# Fitting a helical hairpin to an ArsR/SmtB family transcription factor

The surface this binder covers is long and helical, with leucines and aromatic rings flanked by charged side chains. It belongs to an ArsR/SmtB family transcription factor from Actinomycetes, and the binder is a 69-residue pair of helices joined by a loop.

Target: MSTSVFRAVADPHRRQLLDALREQGDQSLGTLCHGLPITRQAASKHLAVLEDAGLVRVRTDGRQRLHSLDAQPLADLAAWLATYSTFWTERLDTLEDRLLQETRATRDDYSHD

Starting binder: DEDLEIIIALFEFLEYNEDRIYSLKEKVKRNGLDPEVAKELMMTLDELQEEAEAMFSILRLLESAEEDD

Structure prediction before any mutation:
């Protein structure tokens, strides 16, 4: 569940959609598309991903389908983020160690002088 | 209170480690590495940076929701 929410917000366009809903309230697909540089088809697919992650609710108001932000899954994420950030940092540490190893291999050639 | 403290601590942690990413990118560019190795390391650093940006976005949304309580 928490990994699914993280993956849902990893896409920059999906973050733009969430920001629009947070700032402007409930909106139809058409209104969301007007404010963003994405097609109606792309926005529909992104909203489906967000709905599946529990971040967007959809209701029918007459002839319109209105989308709204549900931040509850984000509230459940703080502990997961603390754990994930540990794994993220370990990947960074591993990269730093590799950089040091590669730098030493390169620099050993110049010391013959 | 406690939840907000956790959010603030995560912001600070991610900010510190994002600064490390920028520093490591500069080292990759300057250390005269094998071009294929440099490309691989830079791609991994770009991925880690994108993940940090996603985590910052989540934290900003959580901070906003907490303040509305």
């Amino acid at each position: 569940m928490s990994t699914s929410v993280f993956r849902a917000v990893a896409d920059p366009h999906r973050r733009q959609l969430l920001d629009a809903l947070r700032e402007q309230g409930d909106q139809s697909l058409g209104t969301l598309c007007h404010g963003l540089p994405i097609t109606r088809q792309a926005a529909s697919k992104h909203l489906a991903v967000l709905e599946d992650a529990g971040l967007v609710r959809v209701r029918t108001d007459g002839r319109q389908r209105l989308h709204s932000l549900d931040a509850q899954p984000l509230a459940d994420l703080a502990a997961w983020l603390a754990t994930y950030s540990t794994f993220w940092t370990e990947r960074l540490d591993t990269l730093e160690d590799r950089l040091l190893q590669e730098t030493r291999a390169t620099r050993d050639d110049y010391s013959h002088d | 209170d406690e939840d907000l403290e956790i959010i603030i601590a995560l912001f600070e942690f991610l900010e510190y480690n994002e600064d490390r990413i920028y520093s490591l990118k500069e080292k990759v560019k300057r250390n005269g590495l094998d071009p294929e190795v440099a490309k691989e390391l830079m791609m991994t650093l770009d991925e880690l940076q994108e993940e940090a940006e996603a985590m910052f976005s989540i934290l900003r949304l959580l901070e906003s929701a907490e303040e509305d309580d």

All structures and binding outcomes here are computed, not measured. Each variant is compared with the parent, the best design so far. Changed residues are always the binder's, and the residues they touch are the target's.

## R20K+E51K+A52L

Can the central contacts take different side chains? Arg20 forms salt bridges with Asp93 and Glu96, Glu51 pairs with Arg91 and hydrogen-bonds to Tyr84, and Ala52 lies against Trp88.

Predicted binding is sharply reduced, and no reliable pose emerges. Lysine facing Arg91 could repel it, and leucine could crowd Trp88.

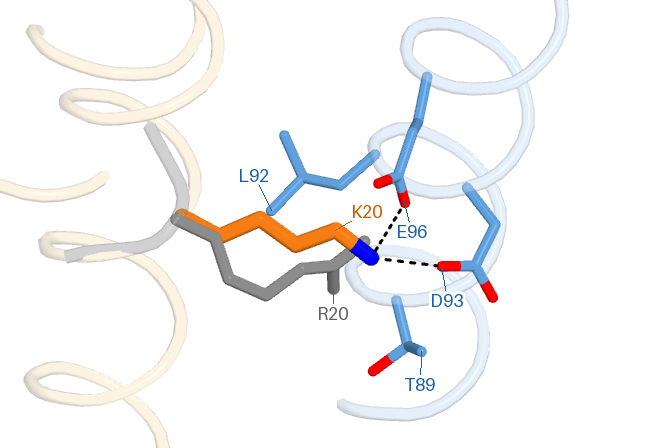
R20K near the target's Leu92, Asp93 and Glu96, with the old side chain gray, the new one orange and target residues blue. Only one of the repeated predictions is pictured each time, with dashes for its possible hydrogen bonds; a bond that most other predictions lack is treated as absent in the text.

## F13M+E66F

What if one ring goes and another arrives? Phe13 rests on Ser85, while Glu66 has no consistent partner.

Predicted binding improves, making this the parent. Met13 reaches Trp88 as well as Ser85, perhaps through its flexibility. Phe66 finds no lasting contact yet, but the binder's Asp68 now pairs with Arg22.

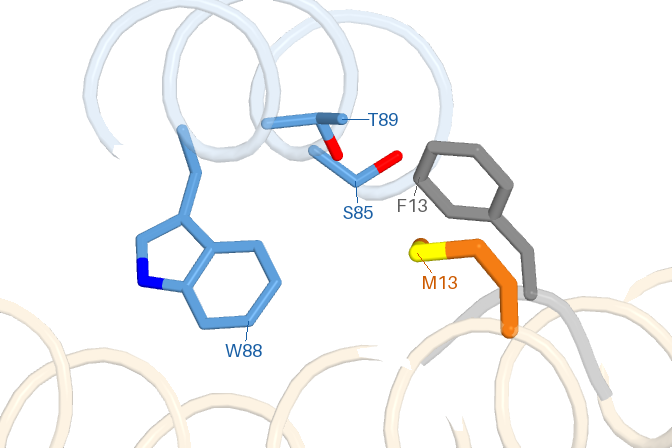
F13M beside the target's Ser85, Trp88 and Thr89.

## L33I+E51L+L61Q

Can polar and greasy positions trade character? Loop residue Leu33 touches Glu102, Glu51 engages Tyr84, Trp88 and Arg91, and Leu61 meets Leu18 and Asp19.

Predicted binding falls steeply, leaving the pose uncertain. Leucine, like lysine before it, cannot supply Glu51's salt bridge, which may contribute.

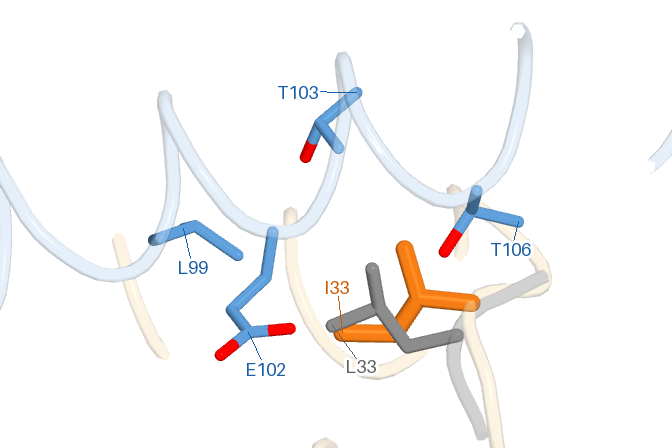
L33I overlaid on the parent's pose, near the target's Leu99, Glu102 and Thr103.

## N31L+L33R+L61N

How do both ends respond to swapped polarity? Asn31 hydrogen-bonds to Thr103, Leu33 sits against Glu102, and Leu61 covers Leu18 and Asp19.

The result is greatly reduced predicted binding, without a dependable pose. A polar amide at 61 again accompanies a loss, suggesting that Leu18 prefers a hydrophobic partner.

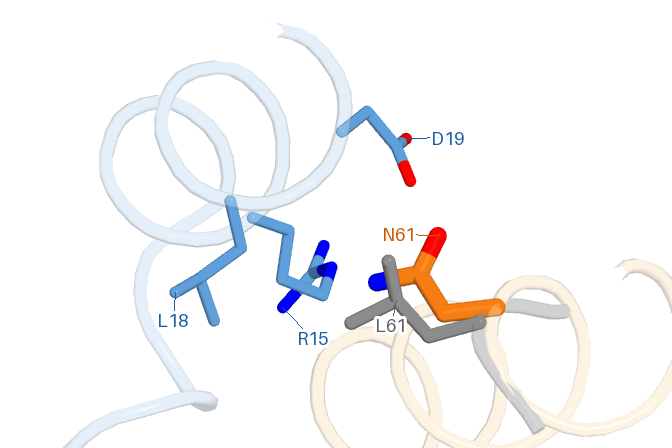
L61N overlaid on the parent's pose, beside the target's Arg15, Leu18 and Asp19.

## I6A+A52L

Does it help to move bulk toward the middle? Ile6 touches Ala78, and Ala52 touches Trp88.

Predicted binding drops heavily. Ala6 loses its partner, and although Leu52 still meets Trp88, the binder's Leu14 no longer does. Both A52L variants fare poorly, hinting at limited room, though neither isolates it.

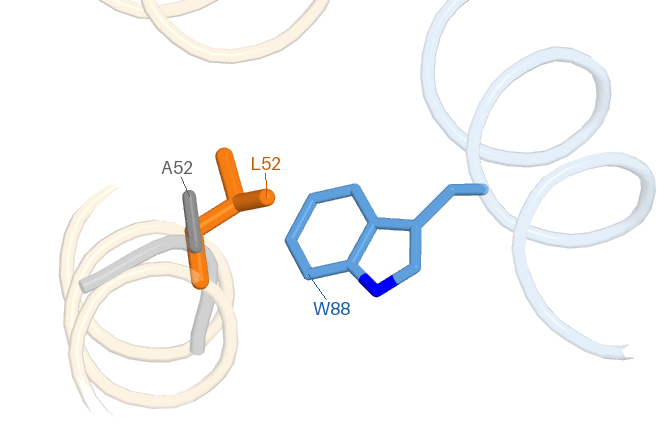
A52L against the target's Trp88.

## F11L+V28T+L61F

What does a ring at 61 do, alongside smaller or more polar residues elsewhere? Phe11 has no regular partner, Val28 touches Leu99, and Leu61 meets Leu18 and Asp19.

Predicted binding is improved, and all three changes carry forward. Phe61 adds Arg15 and Leu74 to its contacts. That broader coverage is a plausible cause, since Leu11 stays uninvolved and Thr28 only grazes Leu99.

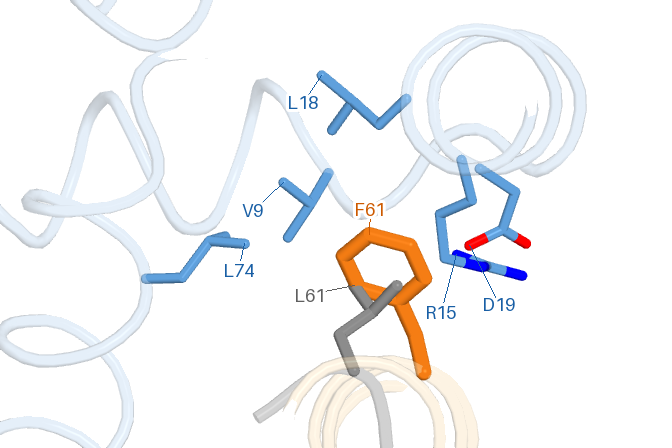
L61F among the target's Val9, Arg15, Leu18, Asp19 and Leu74.

## N17W+V37K+F66G

Is a tryptophan welcome beside the target's own? Asn17 lies against Trp88 and Leu92, Val37 against Glu102, and Phe66 now against Leu74 and Ala75.

Predicted binding is much reduced, and the binder has no convincing placement. Trp17 may be too large, while glycine removes a hydrophobic contact and tends to destabilize helices.

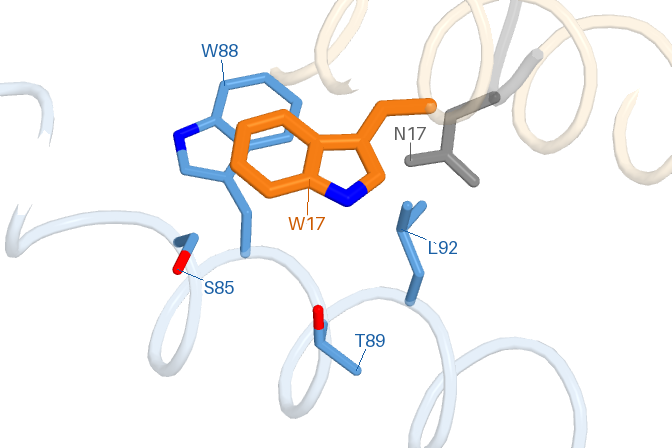
N17W near the target's Ser85, Trp88, Thr89 and Leu92.

## R20F+E47A+L59V

Can packing replace charge? Arg20 covers Leu92 and bridges to Asp93 and Glu96, Glu47 brushes Arg91, and Leu59 touches Leu81.

A large reduction in predicted binding follows. Phe20 meets Leu92 and Glu96 but cannot form salt bridges, Ala47 has no partner, and Val59 scarcely reaches Leu81. Lost charge pairing and looser packing may both matter.

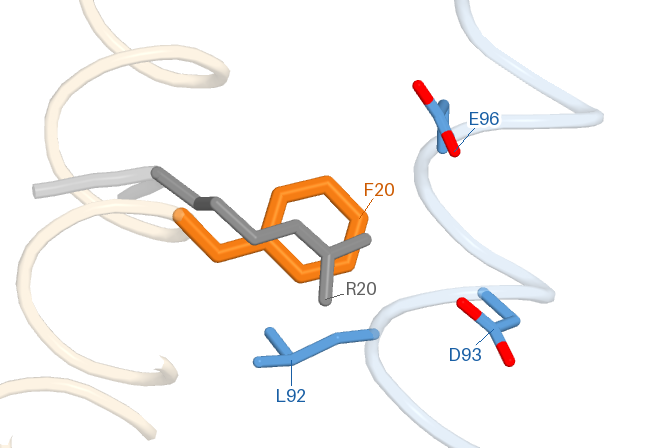
R20F beside the target's Leu92, Asp93 and Glu96.

## L24F+E40S+L48P

What happens when both helices change along their contact faces? Leu24 touches Glu96, Glu40 pairs with Arg98, and Leu48 nestles among Trp88, Arg91 and Leu92.

Predicted binding declines sharply. Phe24 gains Leu95 and Leu99, but Ser40 gives up the salt bridge and Pro48 retains only Trp88. Proline probably distorts the helix, since the binder's Leu41 and Leu45 also leave Leu95.

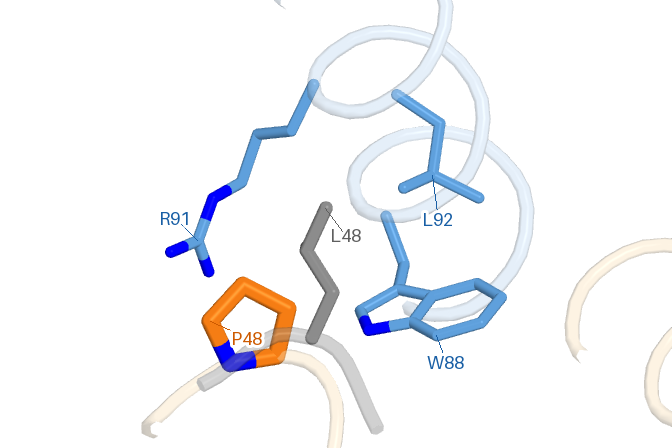
L48P near the target's Trp88, Arg91 and Leu92.

## S23D+D68S

Does relocating an acid matter? Ser23 has no stable contact, and Asp68 forms a salt bridge with Arg22.

Predicted binding is essentially unchanged, so the parent stays. Asp23 finds no partner, while Ser68 hydrogen-bonds to Arg22, apparently an adequate substitute.

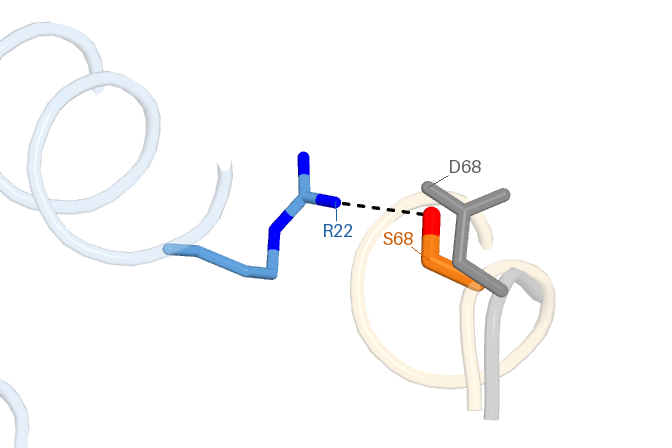
D68S beside the target's Arg22.

## L14Q+N31S+L62M

How do two polar substitutions and a methionine fare? Leu14 touches Trp88, Asn31 hydrogen-bonds to Thr103, and Leu62 covers Leu74, Leu77 and Ala78.

Predicted binding is reduced. Met62 additionally reaches Leu81, but Gln14 leaves Trp88 and Ser31 loses the hydrogen bond. Those losses may outweigh the added packing.

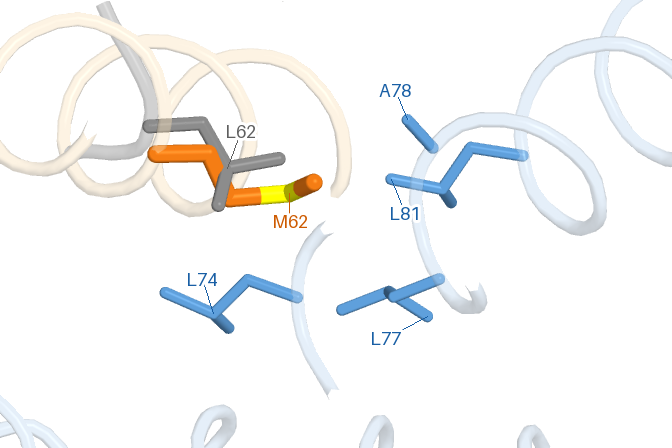
L62M among the target's Leu74, Leu77, Ala78 and Leu81.

## N17K+N31E+L48F

Will new charges and a central ring fit? Asn17 and Leu48 both touch Trp88 and Leu92, Leu48 also meets Arg91, and Asn31 bonds to Thr103.

Predicted binding is far lower. Yet Lys17 hydrogen-bonds to Ser85 and Thr89, Glu31 pairs with Arg107, and Phe48 adds Leu95. The binder's Glu51 and Met55 stop packing against Trp88, so the added bulk may disturb a more valuable fit.

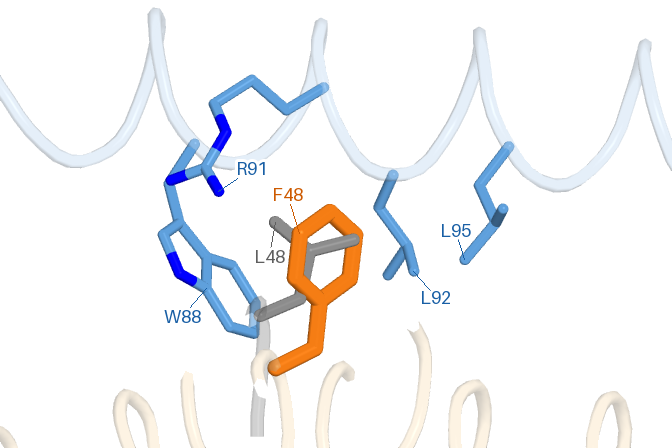
L48F among the target's Trp88, Arg91, Leu92 and Leu95.

## A54E+S57R+A65V

What comes of enlarging small residues on the second helix? Ala54, Ser57 and Ala65 only skim Phe6, Arg15 and Arg22, respectively.

Predicted binding improves, and this variant becomes the parent. Glu54 settles against Phe6 and Val65 against Arg22 and Leu74, while Arg57 holds no contact. Filling gaps at the edge is a likely explanation.

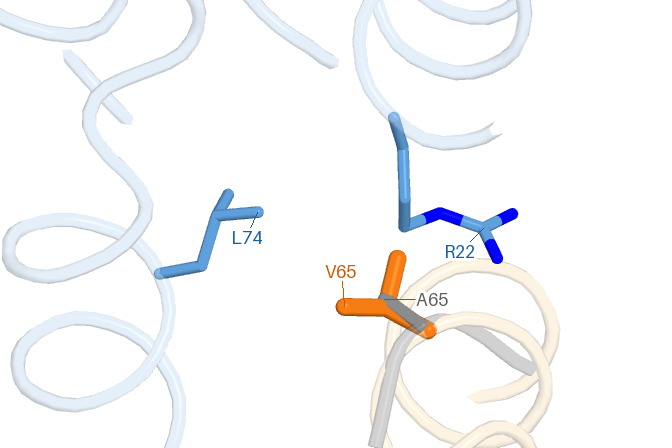
A65V beside the target's Arg22 and Leu74.

## L48I+I58V

Do subtle changes of shape register? Leu48 contacts Trp88, Arg91 and Leu92, and Ile58 contacts Phe6, Val9 and Ala10.

Predicted binding is reduced. Both replacements keep their partners, so the contacts explain little, although the binder's Glu51 stops packing against Trp88.

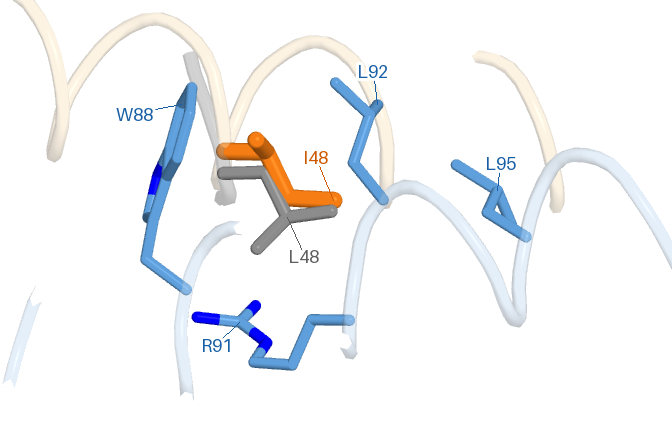
L48I among the target's Trp88, Arg91, Leu92 and Leu95.

## L48I+S64G

How does the same isoleucine behave with a different companion? Leu48 sits among Trp88, Arg91 and Leu92, and Ser64 lightly touches Arg22.

Here predicted binding is strongly reduced. Ile48 loses Leu92, and the binder's Glu51 again slips off Trp88. Isoleucine's branching near the backbone may fit poorly, and Gly64, still grazing Arg22, may loosen the helix.

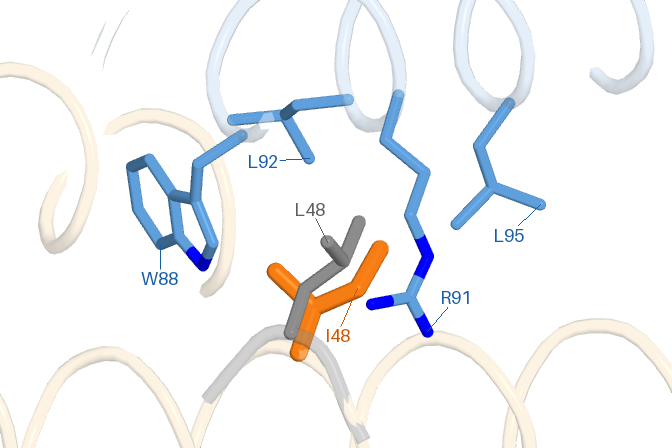
L48I near the target's Trp88, Arg91, Leu92 and Leu95.

## N31H+I58V+F61W

What about a larger ring at 61, a shorter neighbor and a histidine near the loop? Asn31 bonds to Thr103, Ile58 touches Phe6, Val9 and Ala10, and Phe61 spans Val9, Arg15, Leu18 and Leu74.

Predicted binding is improved, and the changes are kept. Trp61 holds those partners and hydrogen-bonds to Asp19, which phenylalanine's ring cannot do. The binder's Glu54 gains a salt bridge with Arg7, and both additions plausibly help. His31 touches Thr103 without a hydrogen bond. Val58 keeps its contacts, and its presence here points toward L48I as the earlier liability.

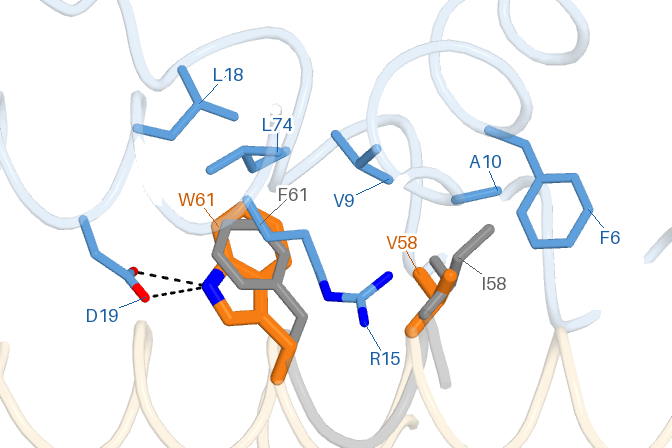
F61W and I58V among the target's Phe6, Val9, Ala10, Arg15, Leu18, Asp19 and Leu74.

## What this target wants

That last variant is the best overall, with predicted binding far above the start. It carries F11L+F13M+V28T+N31H+A54E+S57R+I58V+L61W+A65V+E66F.

Final binder: DEDLEIIIALLEMLEYNEDRIYSLKEKTKRHGLDPEVAKELMMTLDELQEEAEEMFRVLRWLESVFEDD

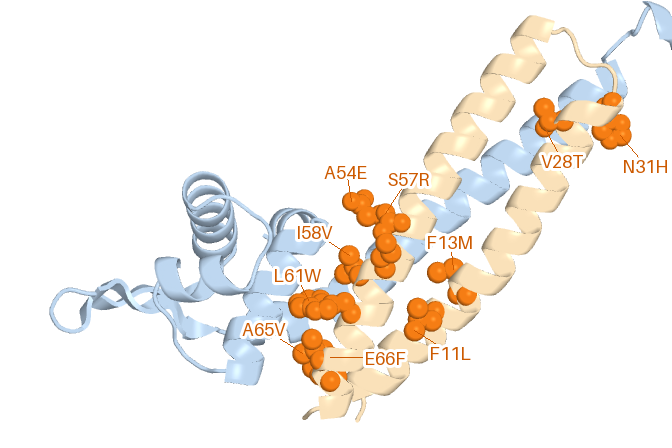
The final complex, with the target pale blue, the binder pale orange and side chains that differ from the start as orange spheres.

The predictions favor a snug fit around the target's Trp88, built from the binder's Asn17, Ile21, Leu48, small Ala52 and Met55. Hydrophobic residues extend it: binder Leu41 and Leu45 on target Leu95, and binder Leu10 and Leu59 on target Leu81. Complementary charges line the edges, with binder Arg20 facing Asp93 and Glu96, and binder Glu40, Glu51 and Glu54 facing Arg98, Arg91 and Arg7.

Bulk appears most welcome at binder position 61, where a large aromatic, ideally one that can donate a hydrogen bond, covers the target's Val9, Leu18 and Leu74 beside Asp19. Binder position 68 seems to accept either an acid or serine.

The predictions disfavor replacing the binder's Leu48, enlarging 17 or 52, giving up Arg20 or Glu51, placing polar amides at 61, and putting proline or glycine into the second helix. Because every variant combines changes, these preferences remain inferences.